Client: The target is a PIN domain nuclease: MASAERFLIDKSAHERLSRQSDVLDTWRDVLLQGRIGISWPTEIEILYSSRSAREYAEVKGTLADLYTWVGEPDDVGRLVLGLQEKLCGKGLRRSAGAVDPLVSVIAEANQLTVLHYDRDFETIASITGQPTRWLAQPGGLD

The starting minibinder is: MTKEELNKLFDEFFEIQKKYLENKGSDKLSKILKEAISVLNKIIDVYLEDAKNGKEPEYSDKGKYYSIESLQNIKLDFKIELLREFS

Backbone model:
Amino acid sequence: MASAERFLIDKSAHERLSRQSDVLDTWRDVLLQGRIGISWPTEIEILYSSRSAREYAEVKGTLADLYTWVGEPDDVGRLVLGLQEKLCGKGLRRSAGAVDPLVSVIAEANQLTVLHYDRDFETIASITGQPTRWLAQPGGLD
Amino acid sequence: MTKEELNKLFDEFFEIQKKYLENKGSDKLSKILKEAISVLNKIIDVYLEDAKNGKEPEYSDKGKYYSIESLQNIKLDFKIELLREFS
Repeated sequence: MASAERFLIDKSAHERLSRQSDVLDTWRDVLLQGRIGISWPTEIEILYSSRSAREYAEVKGTLADLYTWVGEPDDVGRLVLGLQEKLCGKGLRRSAGAVDPLVSVIAEANQLTVLHYDRDFETIASITGQPTRWLAQPGGLD
Repeated sequence: MTKEELNKLFDEFFEIQKKYLENKGSDKLSKILKEAISVLNKIIDVYLEDAKNGKEPEYSDKGKYYSIESLQNIKLDFKIELLREFS
């Protein structure tokens, strides 16, 4: 039997998933099956908004309960710098921010589809060839 | 787990649901959500342990109306609402 597709979520998708009930309903079964992972670059972005140590701990605990944790490859720094260089070389500098290439590299190394609501991941995938998935139809959640 | 023990966990859950409904929009909501998630975890653990022993929740007056899937869905809704309290 073929394995069900597994995902690595980014901040843009997390924010929509957690705030919009129709989006949650679409992805509910995938979430409950443990098929949506999270990695530390996305955790850092989400936790950055915490207003106290207590809030930080509570949000971190809830993320760990909601998603499956995903680790980075040993050479993540080298891989991200290489990807950033390729993006810059093709004039795609706006997609060469700090976090999006990190998420893409981690997803590729773990054979996970990037689950997002940010066109930059499609741009990165045009270079890497890795699978990506829009959380919902582009523009449909704005 | 006995019928009485599982029914008691559901009674705890129903009391927490009542507190939840009474406190929507208040500064007490996040604590109540954590309590709800905690009790639901206990019930789900009972369901999982019973499943290892070939037991279905139909032995409980209250458990027979809830599948493990429905309990996990309710818990997910509370987790999402808890995240919204910090957004």

Consultant: Every gain, loss or tie I describe is a computed estimate rather than a measurement, and so is every structure.

Client: What does L76R+L82F do, in the binder's third helix?

Consultant: Predicted affinity decreases sharply, and no reliable complex emerges. Binder L76 originally rests against target R28, L31 and L32, while binder L82 only grazes target T62. Arginine would bring positive charge beside R28 and two leucines, a plausible mismatch, though the bulkier F82 may contribute.

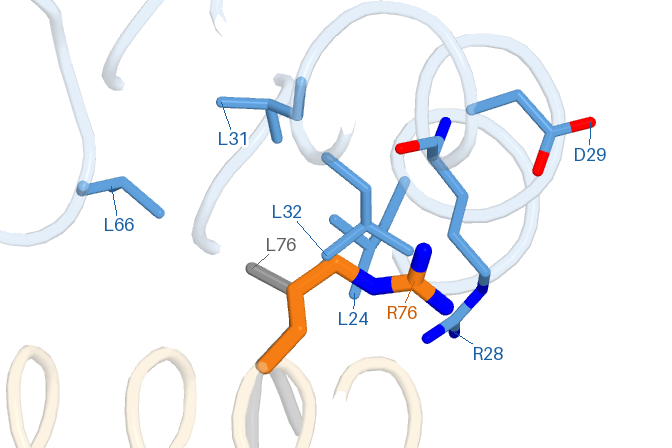
L76R, overlaid on the earlier pose near target R28, L31 and L32, with the old side chain gray, the new one orange and target residues blue. Dashes in these pictures mark polar contacts in a single prediction; some don't hold up in repeat predictions, and the text doesn't count them.

Client: And N73Q+K79E, on the same helix?

Consultant: Predicted affinity is essentially unchanged. Binder N73 hydrogen-bonds to target R28, whereas glutamine only brushes R28 and L32. Binder K79 lies against target D65 and hydrogen-bonds to its backbone; glutamate instead contacts target L66 and puts like charge near D65. These apparent losses cost little, which the contacts don't explain. The starting design remains the reference.

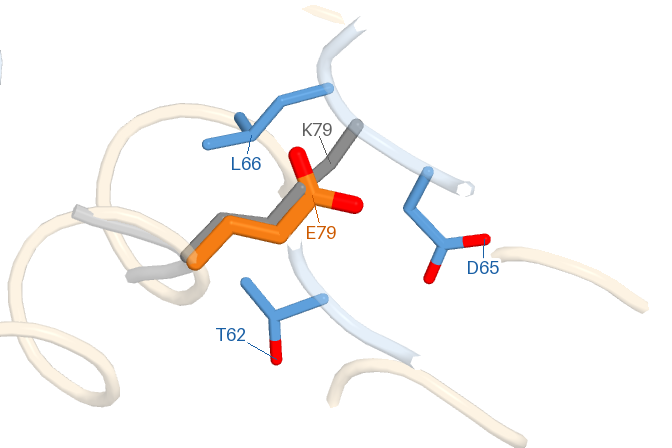
K79E beside target T62, D65 and L66.

Client: What about L76T alone?

Consultant: It decreases predicted affinity. The shorter, more polar threonine hardly reaches target R28, L31 and L32, where leucine sits snugly. This single substitution suggests that the patch needs a nonpolar side chain with enough reach.

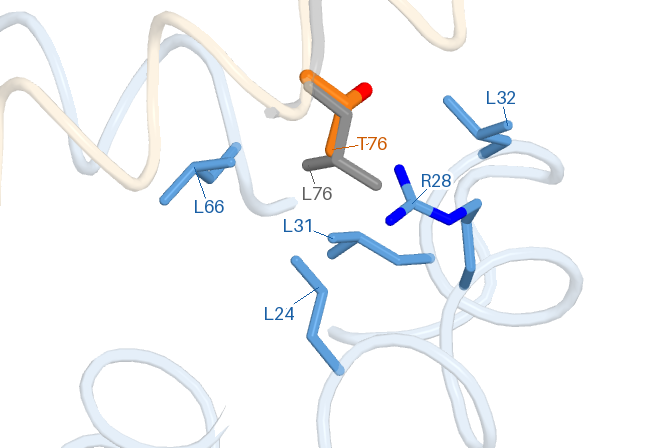
L76T facing target R28, L31 and L32.

Client: How does L83D+F86W fare, near the end of helix 3?

Consultant: There is a large decrease in predicted affinity, with no trustworthy pose. In the reference, binder L83 touches target T62, and binder F86 lies across target E55, E58 and V59. Aspartate could be costly to bury near those glutamates, and tryptophan could be too big; this mutant cannot separate the two.

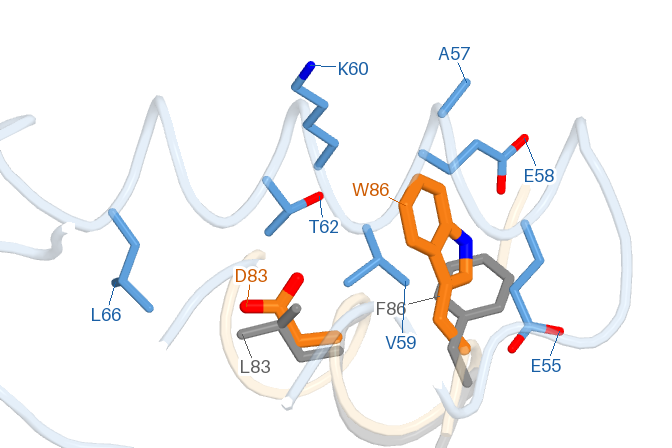
L83D+F86W, overlaid on the earlier pose near target E55, E58, V59 and T62.

Client: What happens with I68L+F86Y, also in helix 3?

Consultant: Predicted affinity stays about level. Neither residue at binder position 68 has a lasting target contact. Y86 keeps the ring's contacts with target E55, E58 and V59, adding a hydrogen bond to E58 and a backbone-mediated one with target R51. Binder K79 also meets target L66. The extra contacts bring no clear benefit here, so the reference stands.

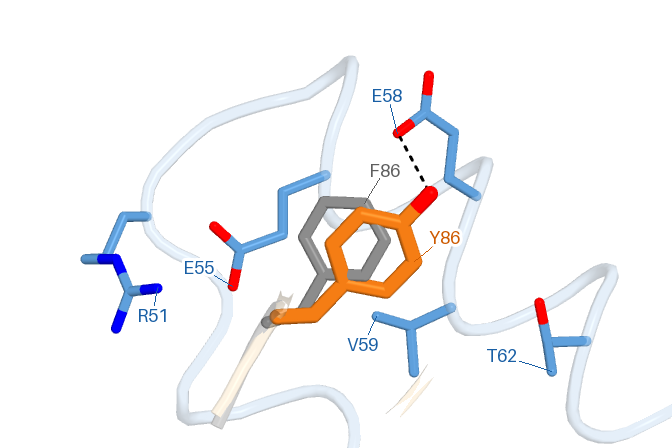
F86Y among target R51, E55, E58 and V59.

Client: And K34D+L76A, spanning helices 2 and 3?

Consultant: Predicted affinity decreases steeply, and the binder has no dependable placement. Binder K34 normally forms a salt bridge with target E58, which aspartate would be expected to repel. Alanine at 76 removes most of the side chain covering target L31 and L32. That fits the threonine result, although either substitution could be responsible.

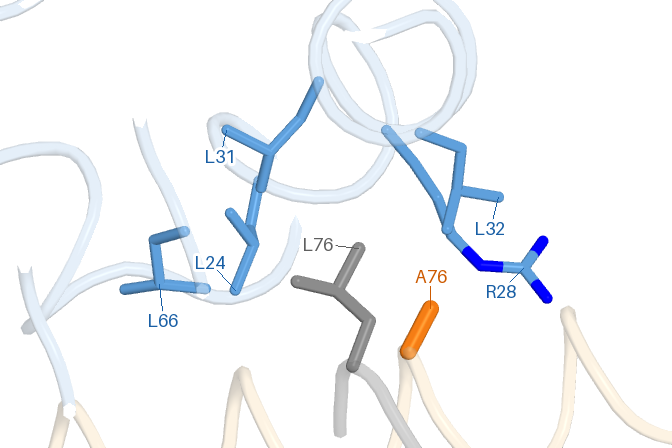
L76A near target R28, L31 and L32.

Client: What comes of I80M+F86Y, both in helix 3?

Consultant: Predicted affinity increases, and this mutant becomes the reference. Binder M80 retains isoleucine's contacts with target S18, L24 and L66 and also reaches L17. Y86 again hydrogen-bonds to target E58, and binder L83 now touches target S18. The longer, flexible methionine may fill this largely nonpolar site better, but the gain belongs to the pair.

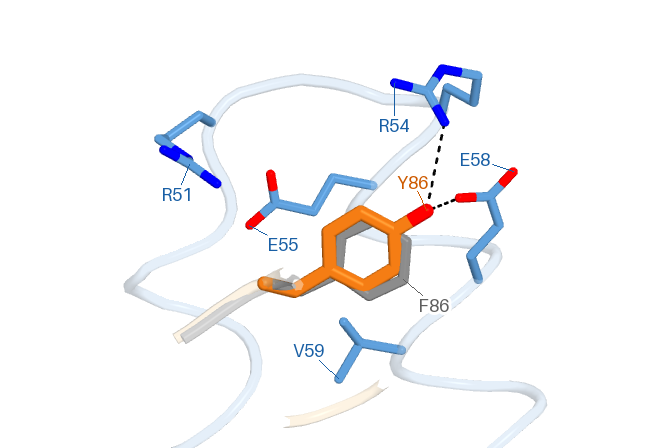
F86Y beside target E55, E58 and V59.

Client: What about M80G+R84L, a helical turn apart?

Consultant: A large decrease in predicted affinity follows, without a credible bound arrangement. Glycine gives up the side chain nestled among target L17, L24 and L66, and tends to destabilize helices. Leucine cannot reproduce the side-chain hydrogen bonding of binder R84, which engages the backbone of target S18 and lies along R19. Both losses could matter.

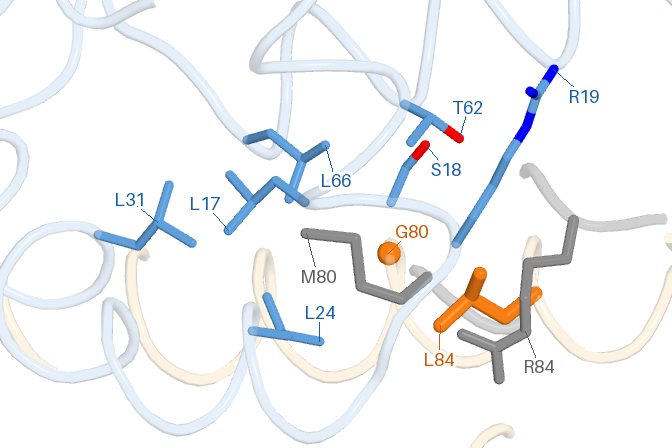
M80G+R84L near target L17, S18, R19, L24 and L66.

Client: And S30P+K34M, in helix 2?

Consultant: This pair increases predicted affinity and is carried forward. Binder position 30 makes no persistent target contact before or after. M34 still leans on target E58, losing lysine's salt bridge but also its like-charge encounter with target R54. Relief of that repulsion may help, as might an effect of proline on the binder's shape.

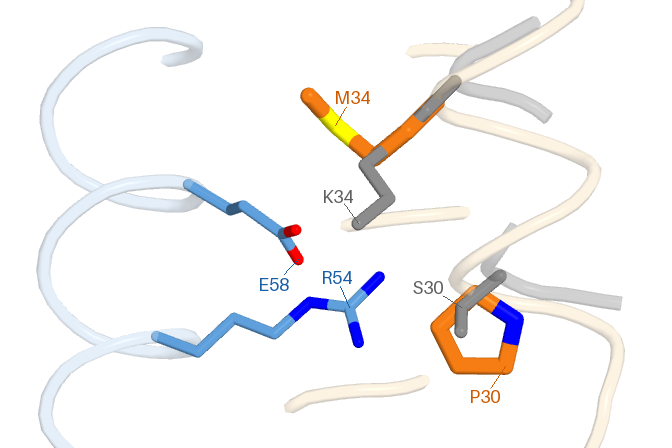
S30P+K34M with target R54 and E58.

Client: What does M80I+Y86E do, back in helix 3?

Consultant: Predicted affinity decreases greatly, leaving no convincing pose. Isoleucine replaces the methionine that reaches target L17, while glutamate replaces a ring that contacts target E55 and V59 and hydrogen-bonds to E58. Since the starting design accommodates I80, I suspect the negative charge beside those glutamates, though it isn't tested alone.

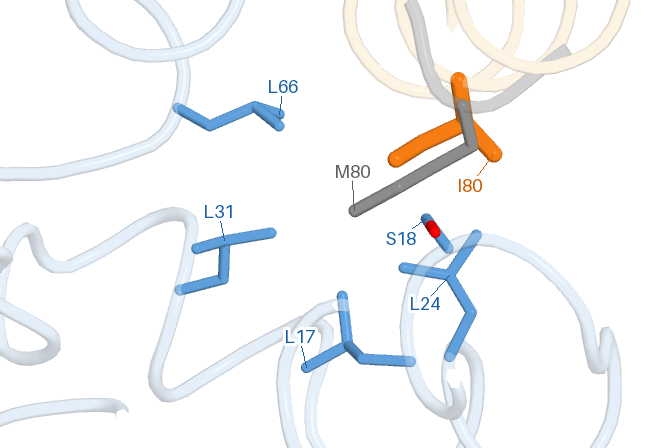
M80I near target L17, S18, L24 and L66.

Client: How about L48K+K75R, in helices 2 and 3?

Consultant: Predicted affinity holds roughly steady, and the reference is retained. Neither binder position consistently touches the target, with the old side chains or the new, which probably explains the tolerance.

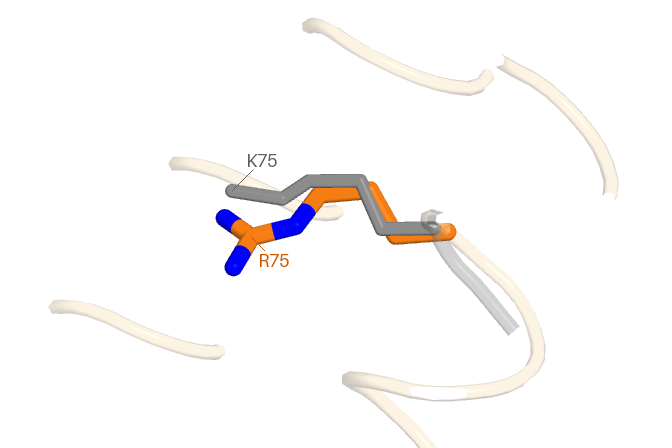
K75R, with no target residue close enough to draw.

Client: And L83F by itself, in helix 3?

Consultant: Predicted affinity increases, making this the new reference. Leucine contacts only target S18 and T62; phenylalanine keeps those and extends to H14, V59, L63 and L66. The larger ring appears to fill a mostly nonpolar pocket between target helices. Nearby, binder K75 gains a salt bridge to target D65, binder K79 hydrogen-bonds to that residue's backbone, and binder L82 settles against target T62.

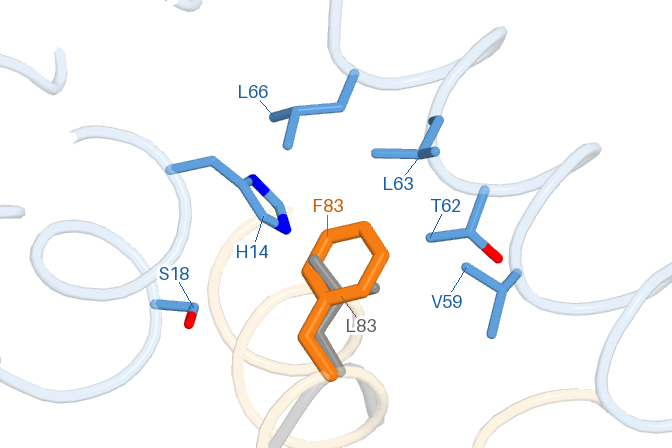
L83F among target H14, S18, V59, T62, L63 and L66.

Client: What is the effect of I37T+F83D?

Consultant: Predicted affinity decreases markedly, and the complex cannot be modelled with confidence. Binder I37, in helix 2, only skims target D65, whereas F83 is surrounded by target residues including V59, L63 and L66. Exchanging that ring for a small, charged group is the likelier cause, though T37 could also disturb the binder.

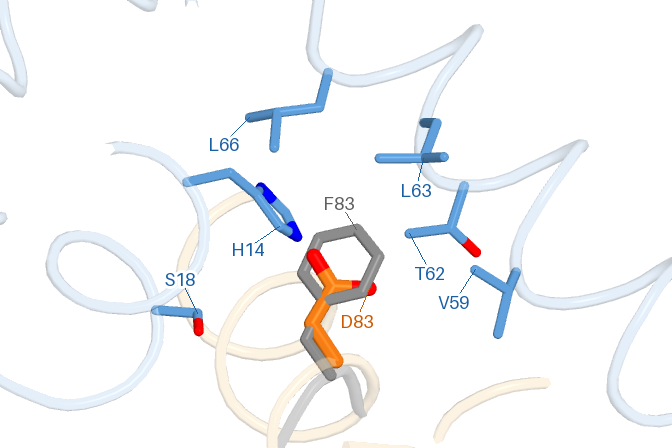
F83D, overlaid on the earlier pose near target H14, V59, L63 and L66.

Client: And F83K+Y86Q?

Consultant: The decrease in predicted affinity is large, again with no reliable pose. Both binder rings disappear: lysine brings charge to the pocket lined by target V59 and L63, and glutamine lacks tyrosine's broad face for target E55 and V59. Their separate effects are unknown.

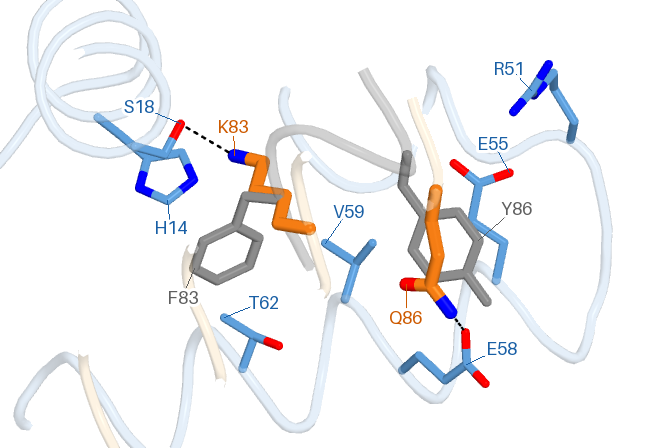
F83K+Y86Q near target H14, E55, E58, V59 and T62.

Client: What does Y86F do alone?

Consultant: It sharply decreases predicted affinity. The ring still meets target E55 and V59, but the hydrogen bond to E58 and the backbone-mediated one with R51 vanish, and binder L82 loses target T62. The hydroxyl seems to anchor this end of the helix. Because I68L+F86Y is neutral earlier, its value may depend on the surrounding residues.

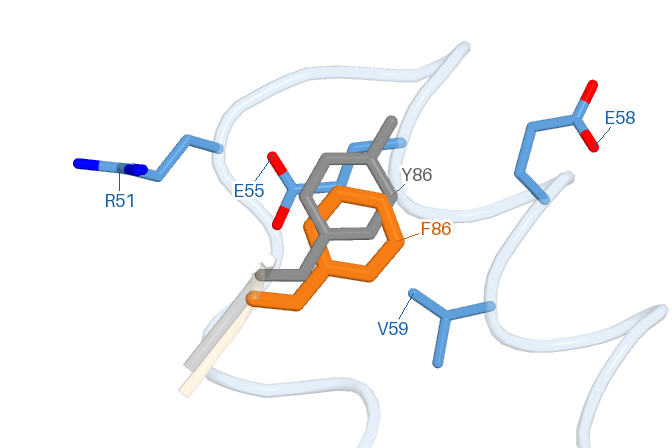
Y86F beside target R51, E55, E58 and V59.

Client: What about L82S+F83H?

Consultant: Predicted affinity decreases by a wide margin. Binder S82 loses leucine's contact with target T62. Binder H83 hydrogen-bonds to target H14 and still touches V59 and T62, but leaves S18, L63 and L66. The binder's K75 salt bridge and K79 hydrogen bond to target D65 also go, and its Y86 shifts from target V59 toward E58. The new hydrogen bond apparently cannot repay the combined losses.

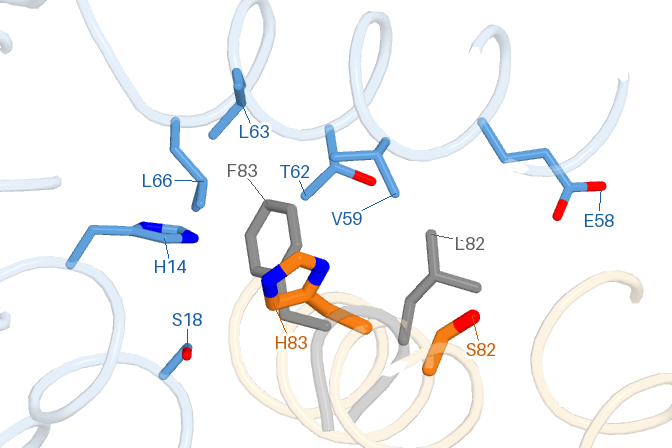
L82S+F83H near target H14, V59, T62, L63 and L66.

Client: Which design comes out best overall?

Consultant: The one carrying S30P+K34M+I80M+L83F+F86Y. Its predicted affinity is far higher than the starting design's, and its interface is modelled with confidence.

Its sequence is: MTKEELNKLFDEFFEIQKKYLENKGSDKLPKILMEAISVLNKIIDVYLEDAKNGKEPEYSDKGKYYSIESLQNIKLDFKMELFREYS

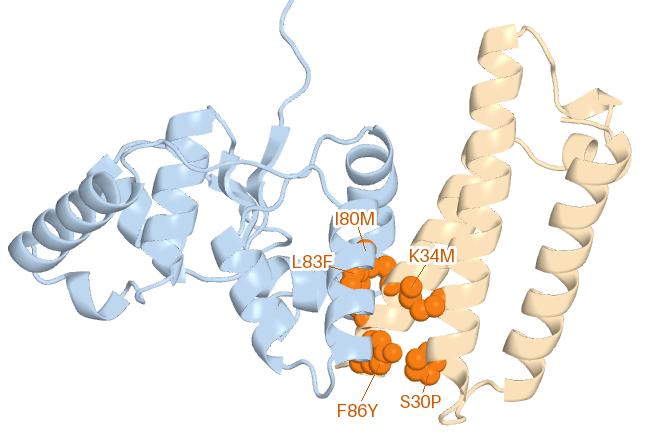
The final complex, with the target pale blue, the binder pale orange and side chains that differ from the start as orange spheres.

Client: So what does this target want from a binder?

Consultant: The predictions favor a helix presenting substantial nonpolar side chains: leucine at 76 against target L31 and L32, methionine at 80 among target L17, L24 and L66, and phenylalanine at 83 reaching target V59 and L63. At 86 they favor tyrosine, whose ring covers target E55 and V59 while it hydrogen-bonds to E58.

Polar contacts border this core: binder N73 and D77 with target R28, K75 and K79 with target D65, and R84 with target S18. Their individual value is unproven, and 73, 75 and 79 tolerate some change. Neutral methionine at 34, near target R54 and E58, is favored together with P30.

The predictions argue against shrinking 76 or removing the hydroxyl at 86 in the final setting. Judging from paired substitutions, also avoid glycine at 80, charge at 76, and charged or strongly polar replacements for the rings at 83 and 86.